The target was a CopG family ribbon-helix-helix protein from Lachnospiraceae.

Target sequence: MEMKTISFKMTDEEIAMLDSEAKRANMSRSDYIRNNINNRAVSVIDKSKEFYQCLIKLNEAIEATELKMGCGELTFIREAEAMLWQQLYL

Starting nanobody, numbered sequentially like the target: QVQLQESGGGLVQPGGSLRLSCAASGSISSFNVMGWYRQTPGNQRELVATIDTRGLTAYADSLKGRFTISRENAENTVYLQMNSLKPEDTAIYYCKYMAVTGGGEFVRYWGQGTQVTVSS

In silico complex, binder last:
């Protein structure tokens, strides 16, 4: 496959880090960059929506149980629920 | 200490539309979830739709896109647009507010409900 030259600028700190990592990997700069590009999986995962929908289902189950058992019986479950809701927005 | 004021219920013919509104007031958390649930006599309240302050939504599977929830954050108000209404949509519709307070407490408030009746 034909190789083409590209050029871009880096800071001195970025160059030092690139050279250090490439040396540890026993690679040239170019090989190290290409390896990271080729091995990098880029995926967009909408975990927020799925997590939100799961929390809504959990909330529904807790509400239904609370109707049958009374509010005081579920205090620890409600505290855990609150912690999960907080994770959605960290 | 959140108060919910529902409006927009009423009588409508099958195939018609209604728009429900719920305005929240009081100690409103910057992050919260508001939504609509409905209840027929002898049954538990069931989810209709929810929406959080970022716009993430959840809907009951059975609605098949007939209902749309939206919100206006500046007014702490949520809306339920109900289209293609059927007699089985007849129920009391309740607004719900949920949030985690600054102190970490999970709070929940219900509205008083608004009747929706779909009948010829």
């Amino acid at each position: 496959m034909e190789m083409k030259t590209i050029s871009f600028k880096m800071t001195d700190e970025e160059i030092a880090m690139l050279d250090s990592e490439a040396k540890r990997a026993n690679m040239s700069r170019s090989d190290y960059i290409r390896n990271n590009i080729n091995n990098r999986a880029v995926s967009v995962i909408d975990k927020s929506k799925e997590f939100y929908q799961c929390l809504i289902k959990l909330n529904e189950a807790i509400e239904a149980t609370e109707l049958k058992m009374g509010c005081g019986e579920l205090t620890f479950i409600r505290e855990a629920e609150a912690m999960l809701w907080q994770q959605l927005y960290l | 200490q959140v108060q919910l004021q529902e409006s927009g219920g009423g009588l409508v013919q099958p195939g018609g539309s209604l728009r429900l509104s719920c305005a929240a007031s009081g100690s409103i958390s910057s992050f919260n979830v508001m939504g609509w649930y409905r209840q027929t006599p002898g049954n538990q309240r069931e989810l209709v739709a929810t929406i959080d302050t970022r716009g993430l939504t959840a809907y009951a599977d059975s609605l098949k896109g007939r209902f749309t929830i939206s919100r206006e954050n500046a007014e702490n108000t949520v809306y339920l647009q109900m289209n293609s209404l059927k007699p089985e949509d007849t129920a009391i519709y309740y607004c719900k507010y949920m949030a985690v307070t600054g102190g970490g407490e999970f709070v929940r408030y219900w509205g008083q409900g608004t009747q929706v009746t779909v009948s010829s």

All structures and binding changes here were computed from modelled interfaces, not measured.

## Step 1: T50N/K96Q

In the binder's CDR2, T50 hydrogen-bonded to target Y52 and rested against I56. In CDR3, K96 hydrogen-bonded to target N59 and formed a salt bridge with E63. Our model estimated that T50N/K96Q diminished binding, so the starting design remained the incumbent, the best so far. The variant could not be placed reliably on the target. Losing lysine's charge or threonine's methyl group could each have mattered.

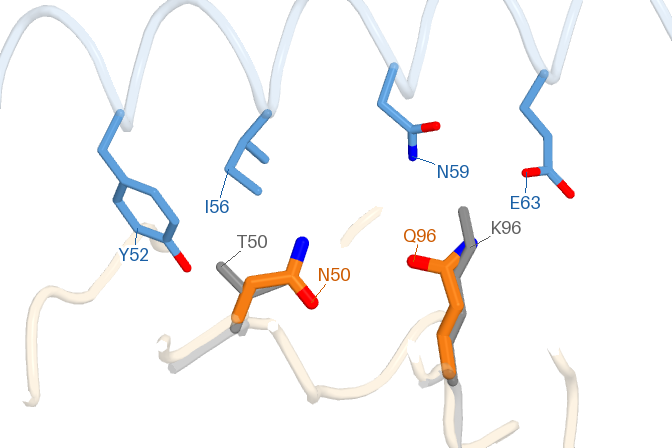
T50N/K96Q near target Y52, I56, N59 and E63, with old side chains gray, new ones orange and target residues blue. In every panel, a dashed line is a polar contact in that particular model; the text counts only contacts that most of the models share.

## Step 2: I51V/R54H/K96Q

K96Q returned with two CDR2 replacements: I51 had hydrogen-bonded to target Y52 through its backbone, and R54 had lain against target Y89. So edited, the binder was predicted to bind less strongly and was dropped. No dependable complex emerged. The recurrence of K96Q cast suspicion on the lost charge, without isolating it.

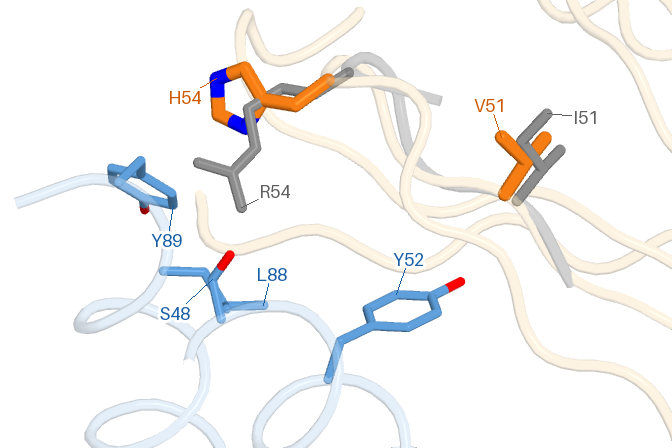
R54H and I51V near target S48, Y52, L88 and Y89.

## Step 3: I51W/R54W/V100H

Binder I51 and R54 became tryptophan, and CDR3's V100, which touched target A82 and Q86, became histidine. Introducing I51W/R54W/V100H lowered predicted affinity, and the incumbent stayed. The binding geometry was uncertain, though so many bulky rings may have been hard to accommodate.

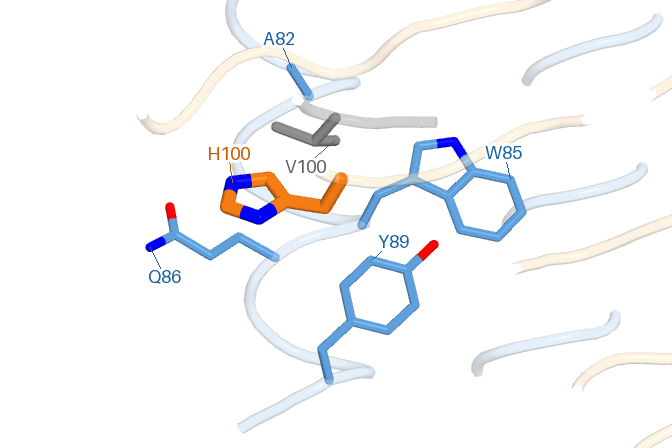
V100H near target A82, W85, Q86 and Y89.

## Step 4: I51V/L56F

I51V was paired with a replacement of CDR2's L56, which lay along target S48, K49 and Y52. Our model estimated that I51V/L56F left binding about the same, and it was not adopted. F56 touched the same residues, and V51 kept the bond to target Y52, as a backbone interaction can survive a side-chain change.

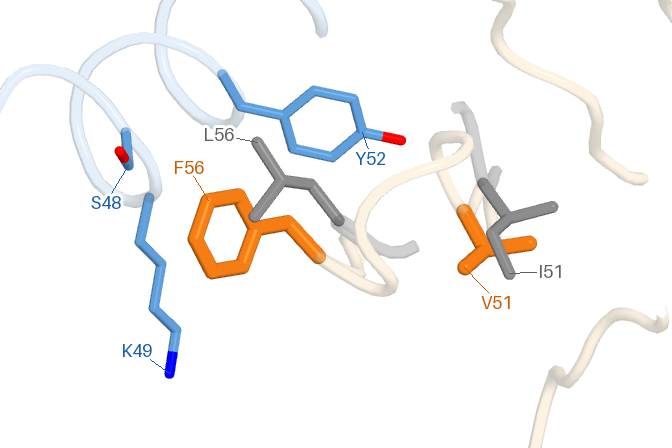
L56F and I51V near target S48, K49 and Y52.

## Step 5: A58Y/M98D

CDR2's A58 touched target I56, while CDR3's M98 reached target N59 and W85. With A58Y/M98D, the binder was expected to bind more weakly, so the incumbent stood. No trustworthy arrangement was found. Tyrosine may have crowded the interface, or aspartate may have put a charge where methionine offered nonpolar contact.

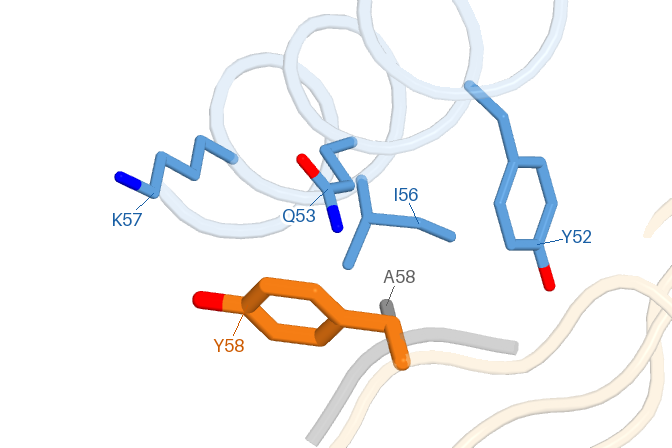
A58Y near target Y52, Q53, I56 and K57.

## Step 6: T50E

Binder T50, the partner of target Y52 and I56, was changed alone. Introducing T50E reduced predicted affinity, and it was discarded. The complex could not be modelled with confidence, but here one replacement was responsible. A longer, charged side chain probably fitted poorly where threonine supplied both a hydroxyl and a small nonpolar surface.

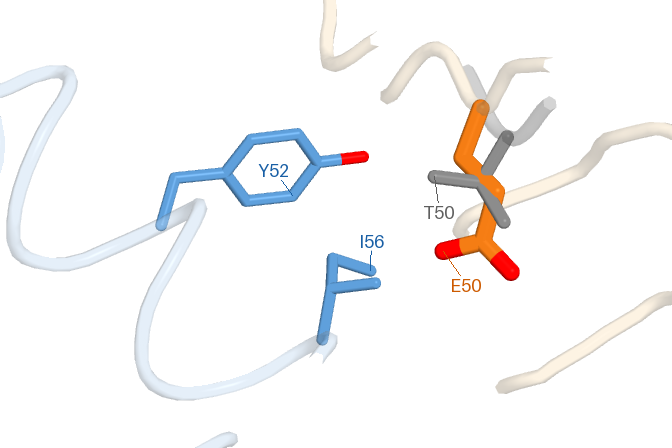
T50E near target Y52 and I56.

## Step 7: T57V/K96R

CDR2's T57 made a backbone hydrogen bond to target Q53, and binder K96 engaged target N59 and E63. Our model estimated that T57V/K96R did not appreciably change binding, leaving the incumbent in place. V57 kept the backbone bond. R96 kept the salt bridge but lost the bond to N59, suggesting that charge mattered more here than that hydrogen bond.

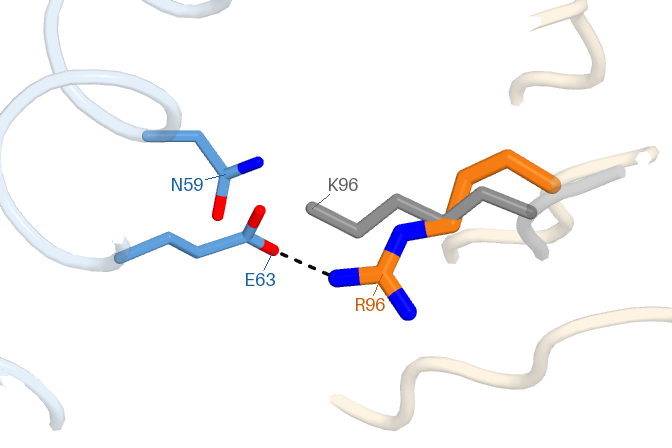
K96R near target N59 and E63.

## Step 8: R108S

CDR3's R108 formed salt bridges with target E63 and E66 but also pressed against the like-charged target R78. Carrying R108S, the binder was predicted to bind about as strongly, and the replacement was not retained. Serine only grazed E63, and several contacts shifted elsewhere. Relief from repulsion may have offset the lost salt bridges.

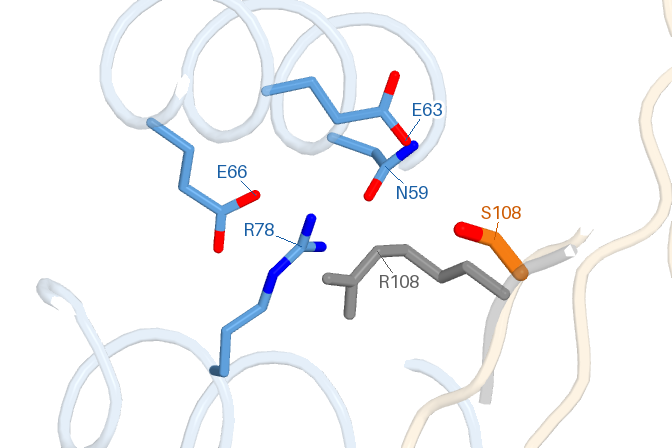
R108S near target N59, E63, E66 and R78.

## Step 9: I51V/R108K

The same arginine became lysine, alongside valine at binder I51, the backbone partner of target Y52. Introducing I51V/R108K kept predicted affinity roughly level, and the incumbent remained. V51 preserved its bond, while K108 reproduced both the attraction to target E63 and E66 and the closeness to R78, probably leaving the electrostatic balance intact.

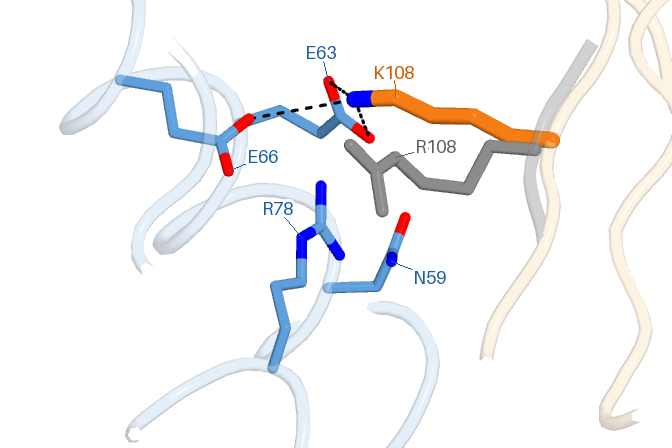
R108K near target N59, E63, E66 and R78.

## Step 10: V33G/L56Y/K96N

CDR1's V33 contacted target Y52 and W85. It was replaced together with binder L56, beside target S48, K49 and Y52, and binder K96, the partner of E63. Our model estimated that V33G/L56Y/K96N weakened binding, and it was rejected. With no reliable structure, the cause stayed open, although glycine removed a nonpolar side chain and asparagine removed a charge.

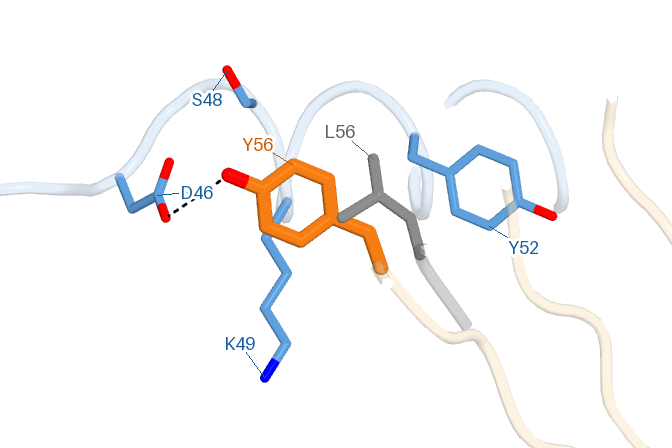
L56Y near target D46, S48, K49 and Y52.

## Step 11: V33L/T50D/R108E

Binder V33 and T50 both touched target Y52, and binder R108 paired with target E63 and E66. After V33L/T50D/R108E, the binder was predicted to hold the target less tightly, so nothing was carried forward. Its placement was unresolved. T50D resembled the unfavorable T50E, and E108 may have been repelled by the target's glutamates.

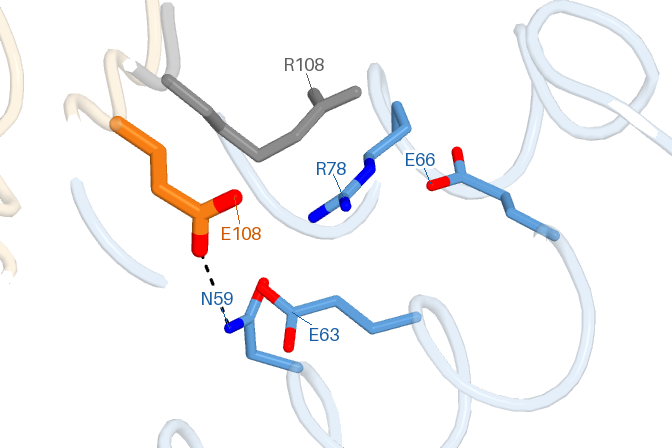
R108E near target N59, E63, E66 and R78.

## Step 12: F31I

CDR1's F31 leaned against target Y89. Introducing F31I raised predicted affinity, and this design became the incumbent. I31 still touched Y89, while binder F106 lost contact with target A82. The contacts did not explain the gain, but they showed that an aromatic ring was unnecessary at position 31.

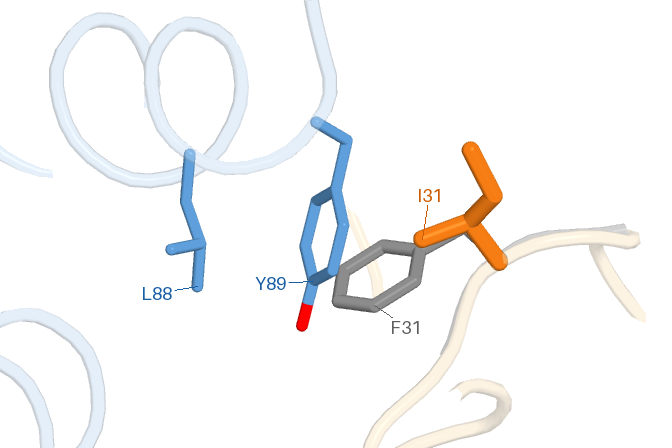
F31I near target L88 and Y89.

## Step 13: T50V/F106Q

Binder T50 bonded to target Y52, and CDR3's F106 lay against target E81 and W85. Our model estimated that T50V/F106Q diminished binding, so the F31I design stayed. V50 still touched target I56 but had no hydroxyl for Y52, and binder I51's backbone bond vanished too. Q106 hydrogen-bonded to target N59, R78 and E81, yet these bonds apparently could not make up for the combined losses at Y52 and of the aromatic ring.

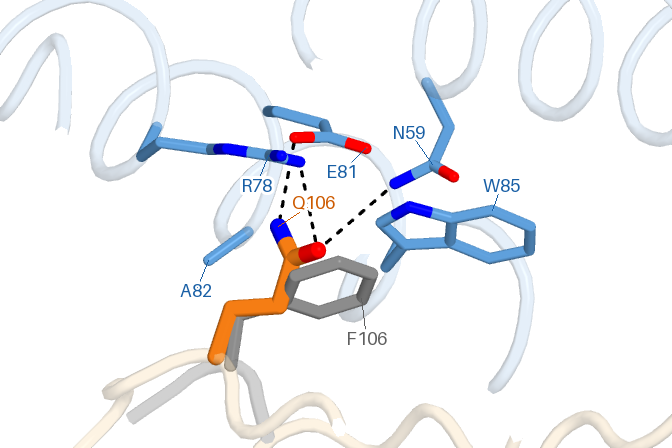
F106Q near target N59, R78, E81, A82 and W85.

## Step 14: R54E/M98T

In the incumbent, R54 hydrogen-bonded to target S48 and touched Y89, while M98 contacted target N59 and W85. Edited by R54E/M98T, the binder was expected to bind far less strongly and was set aside. No credible complex resulted. Charge reversal, the shorter reach of threonine, or both could have been responsible.

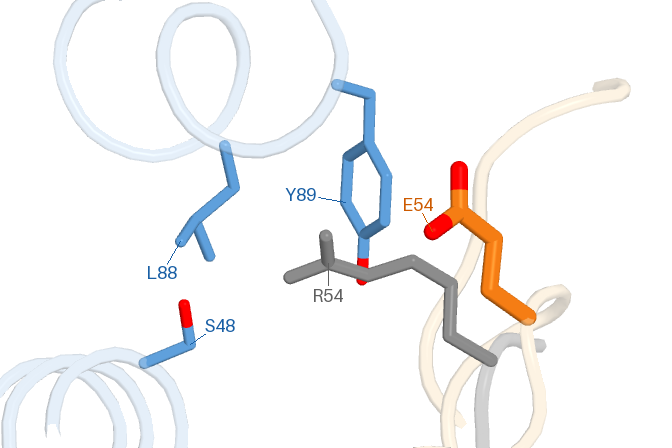
R54E near target S48, L88 and Y89.

## Step 15: V100I/E105R

Both positions lay in CDR3, where V100 touched target A82 and Q86 and E105 had no lasting target contact. Introducing V100I/E105R increased predicted affinity, and both replacements joined F31I in the incumbent. I100 additionally reached target W85, while R105 still had no stable partner. The extra nonpolar contact may have helped, as may a more positive loop near the target's glutamates, but the effects were not separated.

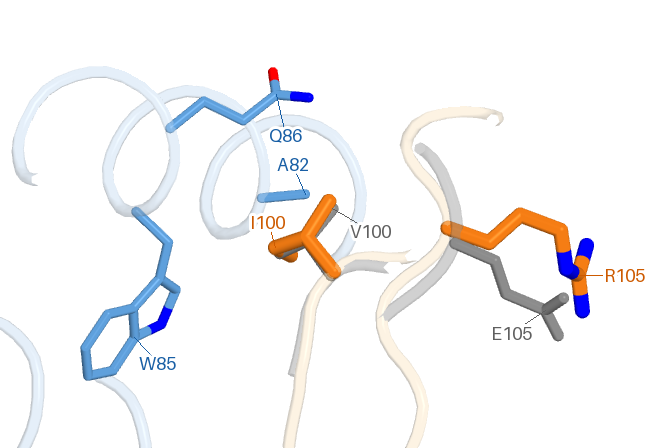
V100I/E105R near target A82, W85 and Q86.

## Step 16: T50I/I100L/F106L

Binder I100 and F106 both contacted target W85, and binder T50 still bonded to target Y52. Our model estimated that T50I/I100L/F106L greatly diminished binding, and the incumbent held. The variant had no well-defined position on the target. All the new side chains were hydrophobic, which suggested that this could not substitute for a specific shape or hydroxyl.

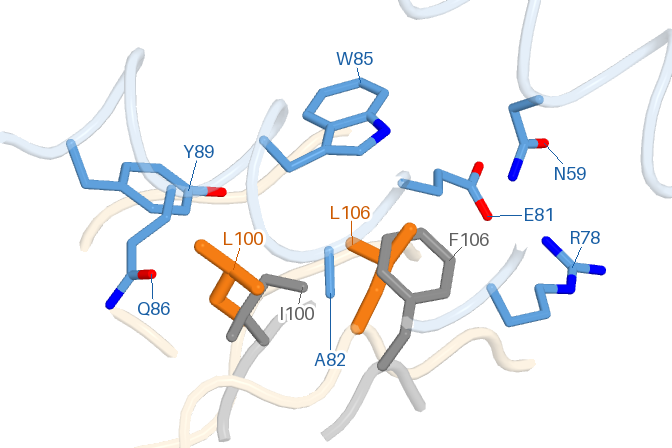
I100L and F106L near target N59, R78, E81, A82, W85, Q86 and Y89.

## Step 17: I31R/T50V/T57L

Binder I31 touched target Y89, while binder T50 and T57 hydrogen-bonded to target Y52 and Q53, respectively. With I31R/T50V/T57L, the binder was predicted to bind much more weakly and was dropped. R31 still met Y89, and L57 kept its backbone bond. As in step 13, however, target Y52 lost its bonds to binder positions 50 and 51, a plausible contributor.

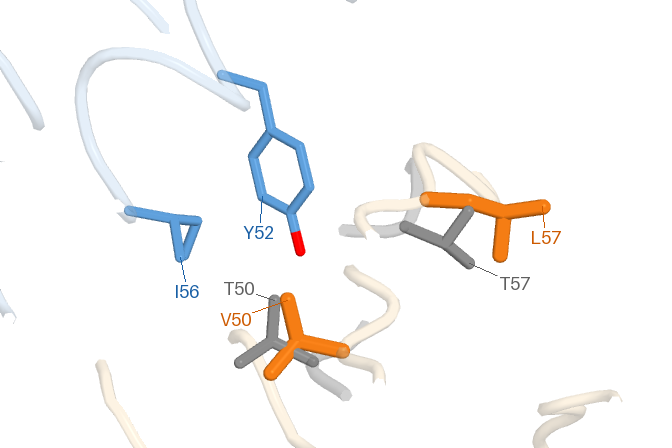
T50V and T57L near target Y52 and I56.

## Step 18: D52W/M98Y

The binder's D52, in CDR2, touched target Y52 and hydrogen-bonded to Y89, while binder M98 met target N59 and W85. Introducing D52W/M98Y lowered predicted affinity, leaving the incumbent unchanged. Both rings found contacts, with W52 also reaching target L88. But aspartate's hydrogen bond disappeared, as did those from binder I51 and K96, so the added bulk may have disturbed the polar fit.

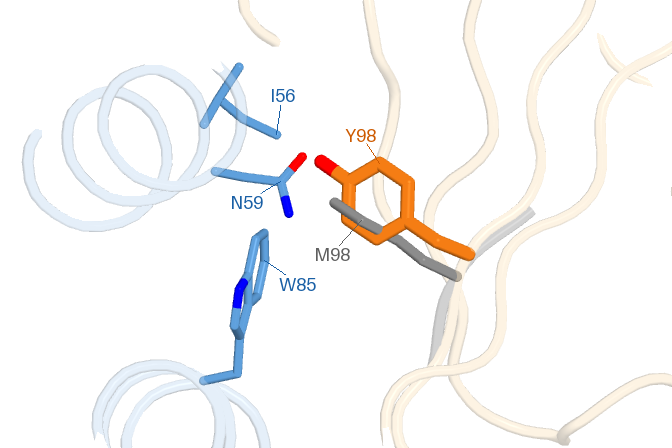
M98Y near target I56, N59 and W85.

## Step 19: V33P/A58D/R108S

Binder V33 touched target Y52 and W85, and binder A58 touched target Y52 and I56. Binder R108 now paired only with target E63, still close to R78. Our model estimated that V33P/A58D/R108S boosted binding, making it the incumbent. P33 kept valine's partners, D58 lay against target Y52 and Q53, and S108 hydrogen-bonded to E63. Binder M98 shifted to target I56, and binder R105 reached target R78. Proline may have stiffened CDR1 and serine may have eased repulsion, but R108S alone had been neutral in the starting design, and no single replacement could be credited.

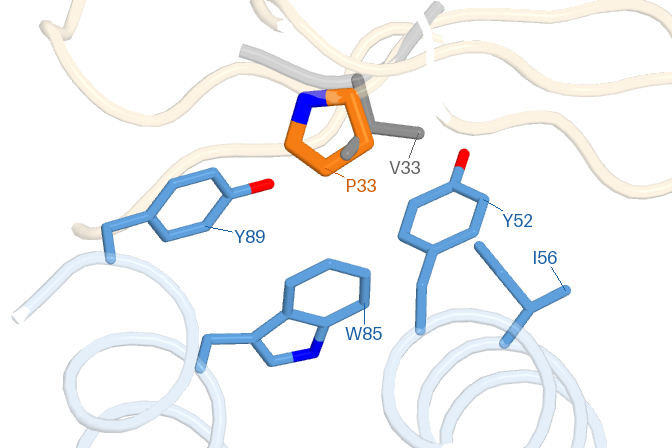
V33P near target Y52, I56, W85 and Y89.

## The resulting design

The best design carried F31I/V33P/A58D/V100I/E105R/R108S. It was predicted to bind far better than the start, with moderate confidence in its modelled interface.

Final sequence: QVQLQESGGGLVQPGGSLRLSCAASGSISSINPMGWYRQTPGNQRELVATIDTRGLTDYADSLKGRFTISRENAENTVYLQMNSLKPEDTAIYYCKYMAITGGGRFVSYWGQGTQVTVSS

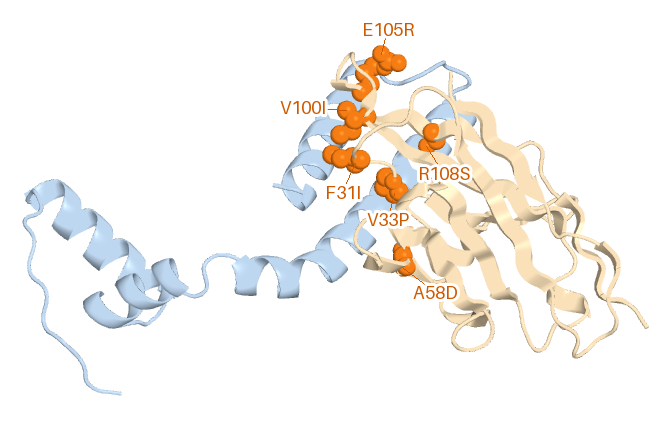
The final complex, with the target pale blue, the binder pale orange and side chains that differ from the start as orange spheres.

The predictions favored a binder that holds target Y52 through a threonine hydroxyl at position 50 and the backbone at 51, with D52 bonding to target Y89. Every variant replacing T50 fared worse, though only T50E was tested alone. Position 96 appeared to need a positive charge for target E63, whereas 108 could do without one. In the final model, binder R105 also formed a salt bridge with target E73.

Around target W85, Q86 and Y89, the predictions favored compact nonpolar side chains, namely isoleucine at binder positions 31 and 100 and proline at 33, together with the ring of F106. Binder R54 and M98 seemed worth keeping, although both were changed only in combinations. Valine at 51 or 57 and phenylalanine at 56 were tolerated. The changes to avoid, on this computed evidence, were acidic or hydroxyl-free residues at 50, neutral residues at 96, and several bulky rings introduced at once.